The target is the ribonuclease VapC from Eubacteriales.

Target sequence: MRSNGFLLDTTLLIDFLRGREEAVAMLNGLVEEGPLACCPVTVAELFSGAGPDELHRIEELFDALVYHPIDYRTARRAGLYRRDYQRKGITLSISDTLIAAVAVENSLTFLTKNVRHFPMPELAVIEYS

Starting nanobody (VHH), numbered sequentially along the chain: EVQLVESGGGLVQPGGSLRLSCAASGFNFQGQYFIGWVRRAPGKGEELVARIRLFNGKTYYADSVKGRFTISADISKNTAYLQMNSLRVEDTAVYYCARSNLLGPSVEDVDIWGQGTLVTVSS

Predicted complex (target, then binder):
């Protein structure tokens, strides 16, 4: 399946910033395969956990990534995801539905350890360990 | 095969200028990589003096060279340049072209090294 790049979850980005060997190797490999991207949810999550000495490094990280904003169409999709899955007995967080909507609207492959939080069949998800 | 080949080193007097070139091959020169220069002065460790992120043109400079050195890249020629102005004796070093991924402000983040070019600043 064609993809416009890889949307990276917060945990992977944190591990990368900390120099964790597996995260560094994974991102070094993925960048050869396509653009690495982020969205507003992940940006907010990284800054929310940042110490004052980390702000500059986080700014540099996000300057390196392709940023996909959340427009009205994307936000609408996220809301409908939450509503439609709730009707099936599956409660999804607004944060996860926003991430999913960004990935779907932009044809991105989402990398996460939490695949069960992303049951949408049109979403390309790669589980990493 | 991924390669970085530097050129442009030499002997120059204090206050002079040199331009280093780094010709790259074997990887996408428009990617999210940094390319830049690390220098090693005699008896000293390695210092990352300048780097540029290829896909967006963002630059970084060490405080020791800020305002005097300018890094640039020509995507069509797969070549990065370091313009070194107002050179000082303490700029004498072997200058290595280097590639690092995404974040890479330290020498440990370099994954591809050139062979180096000597810059000597001396009367």
């Amino acid at each position: 399946m064609r993809s416009n790049g890889f949307l990276l979850d917060t945990t992977l980005l944190i591990d990368f910033l900390r120099g964790r060997e597996e995260a560094v190797a994974m991102l070094n490999g993925l960048v050869e395969e396509g653009p690495l991207a982020c969205c507003p949810v992940t940006v907010a999550e990284l800054f929310s956990g940042a110490g004052p000495d980390e702000l500059h490094r986080i700014e540099e990280l996000f300057d390196a990534l392709v940023y996909h904003p959340i427009d009205y169409r994307t936000a609408r999709r996220a809301g409908l995801y939450r509503r439609d899955y709730q009707r099936k007995g599956i409660t999804l967080s607004i944060s996860d539905t926003l991430i999913a909507a960004v990935a779907v609207e932009n044809s991105l492959t989402f990398l996460t350890k939490n695949v069960r939080h992303f049951p949408m069949p049109e979403l390309a998800v790669i589980e990493y360990s | 095969e991924v390669q970085l080949v530097e050129s442009g080193g030499g002997l120059v007097q204090p206050g002079g200028s040199l331009r280093l070139s780094c010709a790259a091959s074997g990887f996408n020169f428009q990617g999210q990589y940094f390319i830049g220069w690390v220098r090693r002065a005699p008896g000293k460790g390695e210092e990352l003096v300048a780097r540029i992120r290829l896909f967006n043109g963002k630059t970084y400079y060490a405080d020791s060279v800020k305002g005097r050195f300018t890094i640039s890249a020509d995507i069509s020629k797969n070549t990065a340049y370091l313009q070194m102005n107002s050179l000082r004796v303490e700029d004498t070093a072997v200058y290595y072209c280097a590639r690092s991924n995404l974040l890479g402000p330290s020498v440990e983040d370099v994954d591809i090294w050139g062979q180096g070019t000597l810059v000597t600043v001396s009367s």

All structures and outcomes here are computed predictions, and none has been checked by experiment.

## Design 1: L102->V

Binder L102, in CDR3, rests against target F16 and A64. When you put L102->V into the binder, predicted affinity for the target falls, so the starting sequence remains the template.

The variant has no reliably predicted pose. Valine is hydrophobic but shorter than leucine, so it may fail to reach this nonpolar patch.

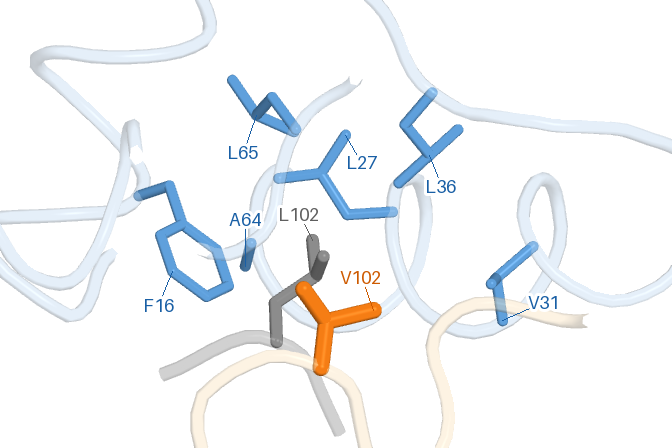
L102->V near target F16, L36 and A64, with the old side chain gray, the new one orange and target residues blue. Here and below, any dashes link polar atoms that lie close in one sampled model; the discussion ignores those that don't recur across predictions.

## Design 2: R99->N + N101->L

In the binder's CDR3, R99 forms a salt bridge with target E32, and N101 lies against target N28. In silico, this variant's affinity declines relative to the template, and both changes are dropped.

Binder L101 still touches target N28, while N99 finds no lasting partner. The lost salt bridge or a nonpolar leucine beside a polar amide could be responsible, but the two effects cannot be separated.

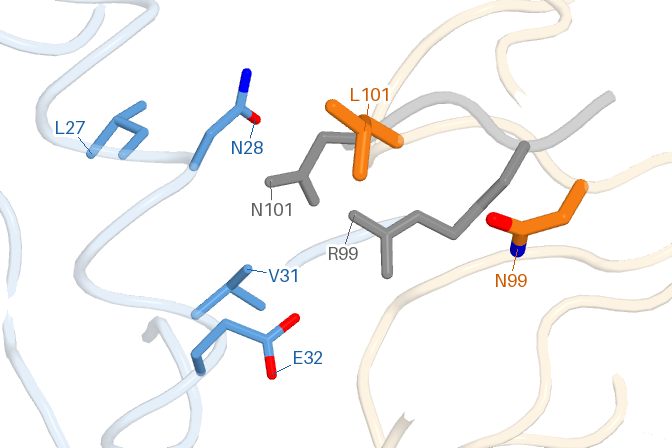
R99->N + N101->L, with target L27, N28, V31 and E32.

## Design 3: P105->R

Binder P105, in CDR3, makes no consistent contact with the target. With P105->R, the binder's predicted hold on the target is essentially unchanged, and the template stays.

The arginine forms a salt bridge with target E60, while binder K58 loses its contact with target D63. The new charge pair may only just repay the cost of ordering a long side chain and stripping water from it.

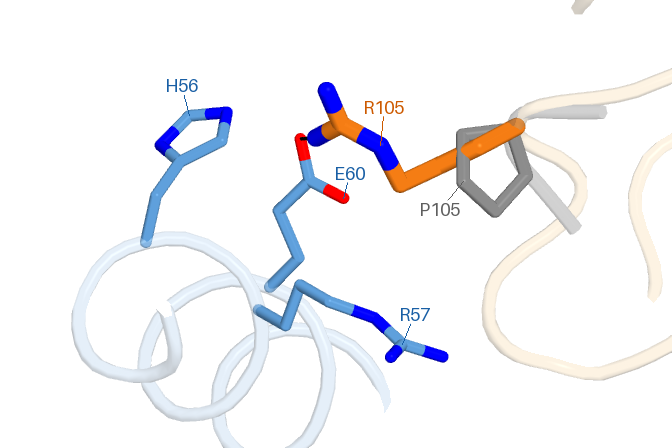
P105->R, with target H56, R57 and E60.

## Design 4: P105->D

The same binder proline, still without a target partner, becomes aspartate. For the P105->D variant, the computed binding affinity improves, and it becomes the template.

D105 forms a salt bridge with R57 on a target helix. Binder R53 gains a hydrogen bond to the backbone of target E60, and binder N56 gains one to target D63, although K58 again lets go of D63. A short acid plausibly pairs with R57 at a distance that also lets CDR2 settle against the helix.

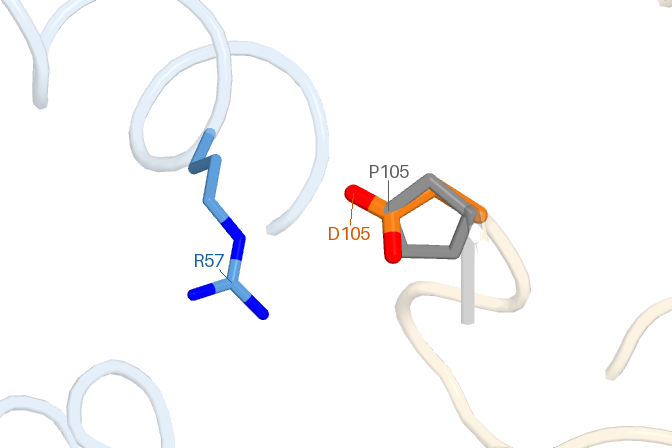
P105->D beside target R57.

## Design 5: L102->N

In this template, binder L102 sits among target F16, L27, L36 and A64. The predicted binding verdict for L102->N: worsened. Leucine stays.

The binder adopts a different pose, in which N102 touches target P35. Asparagine is close to leucine in size, but its amide is probably costly to bury among hydrophobic residues. Taken with the valine result, this suggests that the position needs both reach and nonpolar character.

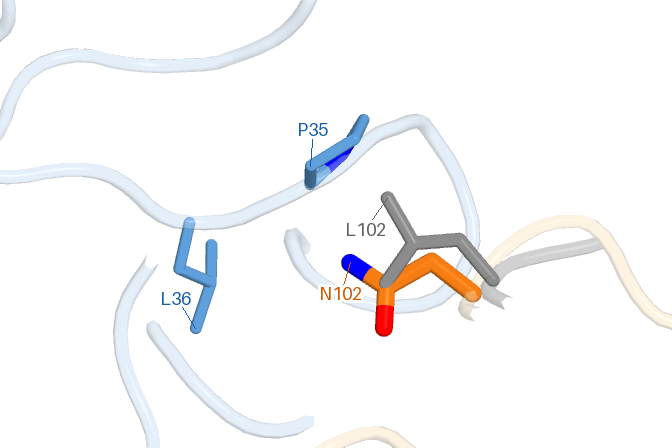
L102->N near target P35 and L36, with the old binder laid onto the new pose.

## Design 6: F34->W + R99->Y

Binder F34, in CDR1, has no persistent target contact, and binder R99 pairs with target E32. When you put F34->W + R99->Y into the binder, modelled affinity for the target rises. Both changes enter the template.

W34 only grazes target E60, and Y99 gives up the salt bridge without finding another partner. In CDR1, binder Q30 now touches target V31, and binder Y33 hydrogen-bonds to the backbone of target L27 and N28. Binder Q32, R53 and L102 lose contacts with target P35, the E60 backbone and L27, respectively.

The new aromatics may act indirectly by repositioning the loops, though neither can be credited alone. The salt bridge to E32 appears dispensable in this combination.

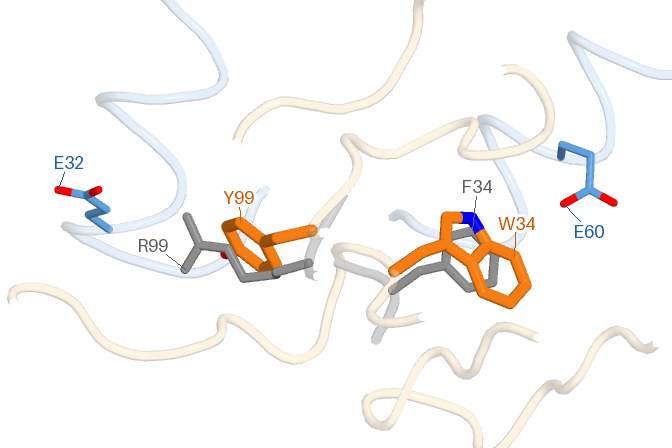
F34->W + R99->Y, with target E32 and E60.

## Design 7: R53->I

Binder R53, in CDR2, forms salt bridges with target E60 and D63 and leans on A64. In silico, the R53->I variant's affinity drops far below the template's, and the change is discarded.

No dependable pose emerges. Isoleucine has neither arginine's charge nor its length, so it probably leaves these acidic target residues poorly compensated.

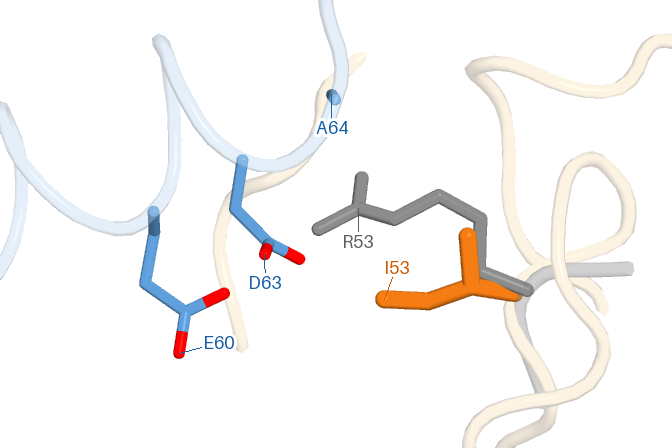
R53->I laid onto the template's pose, with target E60, D63 and A64.

## Design 8: R53->L

Leucine now replaces the binder arginine that contacts target E60, D63 and A64. With R53->L, the binder's predicted hold on the target loosens sharply. The template keeps R53.

Again the binder cannot be placed with confidence. Leucine branches differently from isoleucine, so the shared loss of charge and reach is a likelier cause than branching.

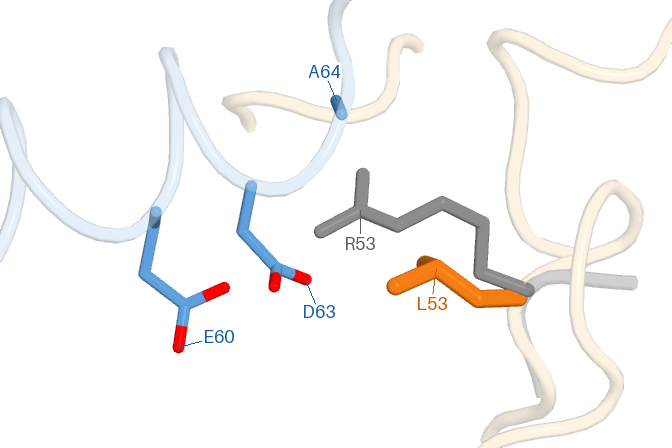
R53->L overlaid on the template's pose, beside target E60, D63 and A64.

## Design 9: D111->E

Binder D111, in CDR3, hydrogen-bonds to target N28. For the D111->E variant, the predicted binding affinity improves, and E111 is carried into the template.

Glutamate keeps the hydrogen bond and also lies against N28. Its extra methylene probably brings the same carboxylate more comfortably up to the target helix, adding contact without altering the charge.

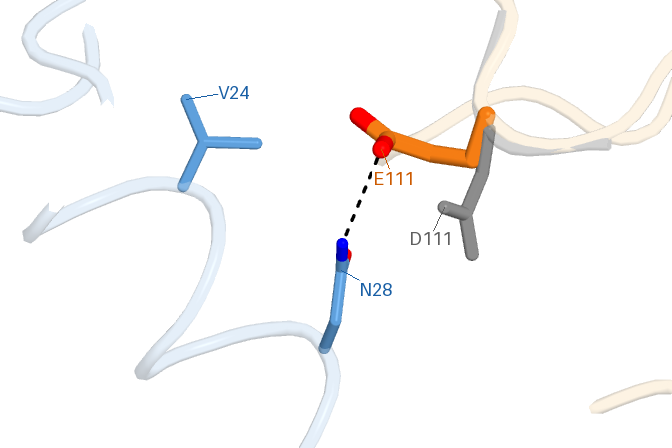
D111->E, with target V24 and N28.

## Design 10: E111->N

Binder E111, which both touches and hydrogen-bonds to target N28, becomes asparagine. The computed binding verdict for E111->N: much worsened. E111 stays.

N111 merely brushes N28, with no hydrogen bond. Binder Y33 also loses its bond to the backbone of target L27, and binder L102 loses contact with target L65. Aspartate makes the N28 bond despite being equally short, so the carboxylate appears to matter as well as length.

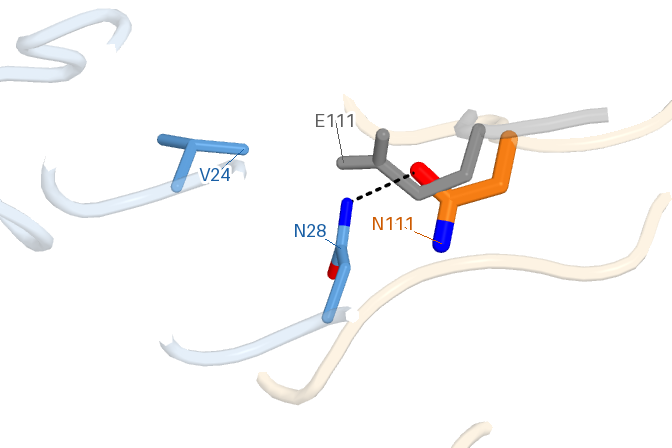
E111->N, with target V24 and N28.

## Design 11: R53->L

In the template carrying E111, binder R53 still pairs with target E60 and D63 and touches A64. When you put R53->L into this binder, expected affinity for the target falls steeply, and the template is unchanged.

As in design 8, there is no trustworthy pose. The closer fit at target N28 apparently cannot make up for losing the charge pairs.

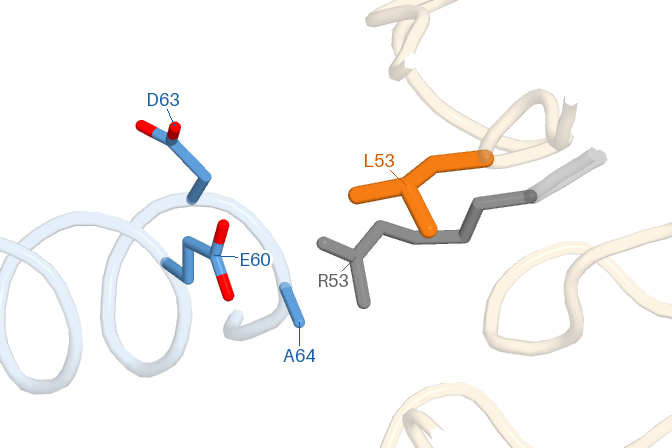
R53->L, with target E60, D63 and A64.

## Design 12: F55->H

Binder F55, in CDR2, covers target A64, L65 and V66, where a helix runs into a loop. In silico, the F55->H variant's affinity declines greatly relative to the template, so phenylalanine is retained.

Histidine touches A64 and hydrogen-bonds to its backbone, but leaves L65 and V66. Binder Q32 regains target P35, while binder Y33 loses its backbone bonds to target L27 and N28 and its packing against N28. A smaller, polar ring seems a poor cover for this hydrophobic stretch, even with an added hydrogen bond.

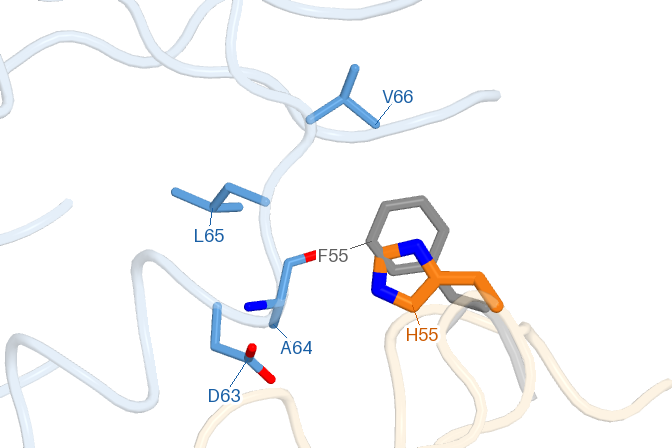
F55->H, with target D63, A64, L65 and V66.

## Design 13: Y33->H + D105->E

Binder Y33 hydrogen-bonds to the backbone of target L27 and N28 and to the N28 side chain, and rests on N28 and V31. Binder D105 pairs with target R57. With Y33->H + D105->E, the modelled hold on the target loosens drastically, and neither change is kept.

H33 has no stable target contact. E105 keeps the salt bridge but comes close to the like-charged target E60. Binder F55, N101 and L102 lose target V66, F16 and L61, respectively, while binder Q30 and K58 gain contacts with target G34 and D63. Either the lost tyrosine network or charge repulsion could contribute, and their shares are unknown.

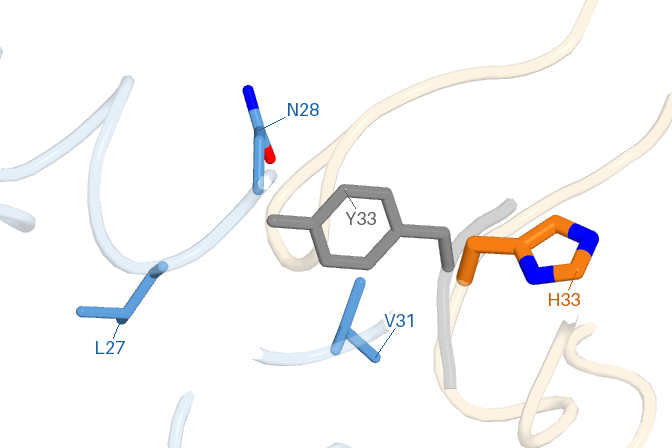
Y33->H, with target L27, N28 and V31.

## Design 14: R53->I

Isoleucine replaces binder R53, the partner of target E60, D63 and A64, this time with E111 present. For the R53->I variant, the predicted binding affinity declines severely. Arginine stays.

The pose is again too uncertain to interpret. Both aliphatic replacements fare alike on both templates, which supports a need for a long, positive side chain here.

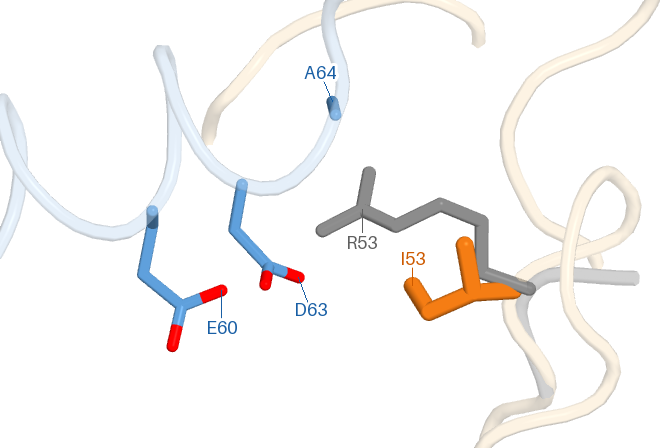
R53->I placed on the template's pose, next to target E60, D63 and A64.

## Design 15: Q32->W

Binder Q32, in CDR1, hydrogen-bonds to the backbone of target L36 and A64 and sits against L36. The predicted binding verdict for Q32->W: greatly worsened. The template keeps Q32.

The variant settles into no clear pose. Glutamine's amide can both donate and accept hydrogen bonds, linking two separate stretches of target backbone. Tryptophan probably cannot reproduce that link and may be too bulky for the space.

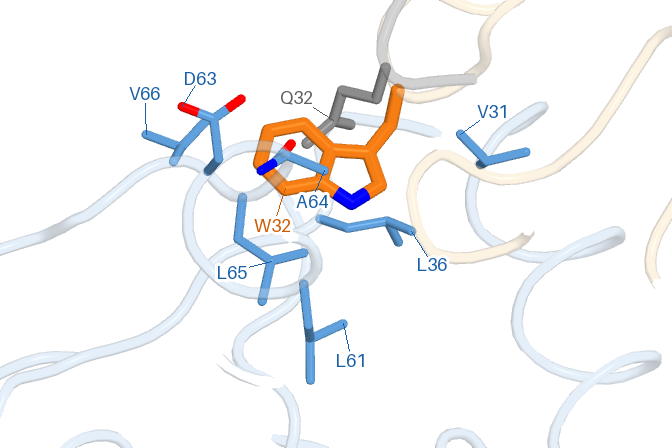
Q32->W laid onto the template's pose, with target residues including V31, L36, A64 and V66.

## The best design and what the target favors

Design 9 ranks best, carrying F34->W + R99->Y + P105->D + D111->E. It is predicted to bind far better than the start, and its interface is modelled with confidence.

Final sequence: EVQLVESGGGLVQPGGSLRLSCAASGFNFQGQYWIGWVRRAPGKGEELVARIRLFNGKTYYADSVKGRFTISADISKNTAYLQMNSLRVEDTAVYYCAYSNLLGDSVEDVEIWGQGTLVTVSS

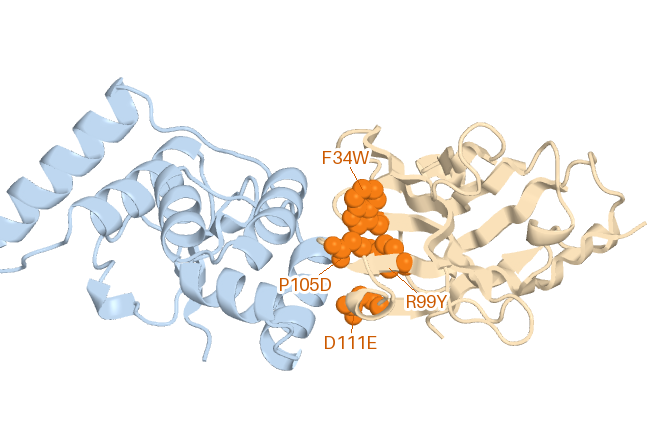
The whole final complex, with the target pale blue, the binder pale orange and side chains that differ from the start as orange spheres.

The predictions favor a hydrophobic center. Binder L102 fits among target F16, L36, L61, A64 and L65, and binder F55 covers target A64 to V66. Binder L103, never varied here, adds contact with target F16, L17, R57 and L61.

Around that center, they favor polar side chains of matching charge and length. Binder R53, joined by K58, pairs with target E60 and D63. Aspartate at binder position 105 suits target R57, and glutamate at 111 suits target N28. Binder Q32 and Y33 hydrogen-bond to the target backbone. Binder W34 and Y99 are supported only as a pair, with little direct contact.

The predictions argue against shorter or polar residues at binder position 102, aliphatic ones at 53, histidine at 55, asparagine at 111 and tryptophan at 32. They also disfavor R99->N + N101->L and Y33->H + D105->E as combinations. A new salt bridge or hydrogen bond is not enough in itself, and the favored designs add contacts while keeping the hydrophobic center and R53 in place.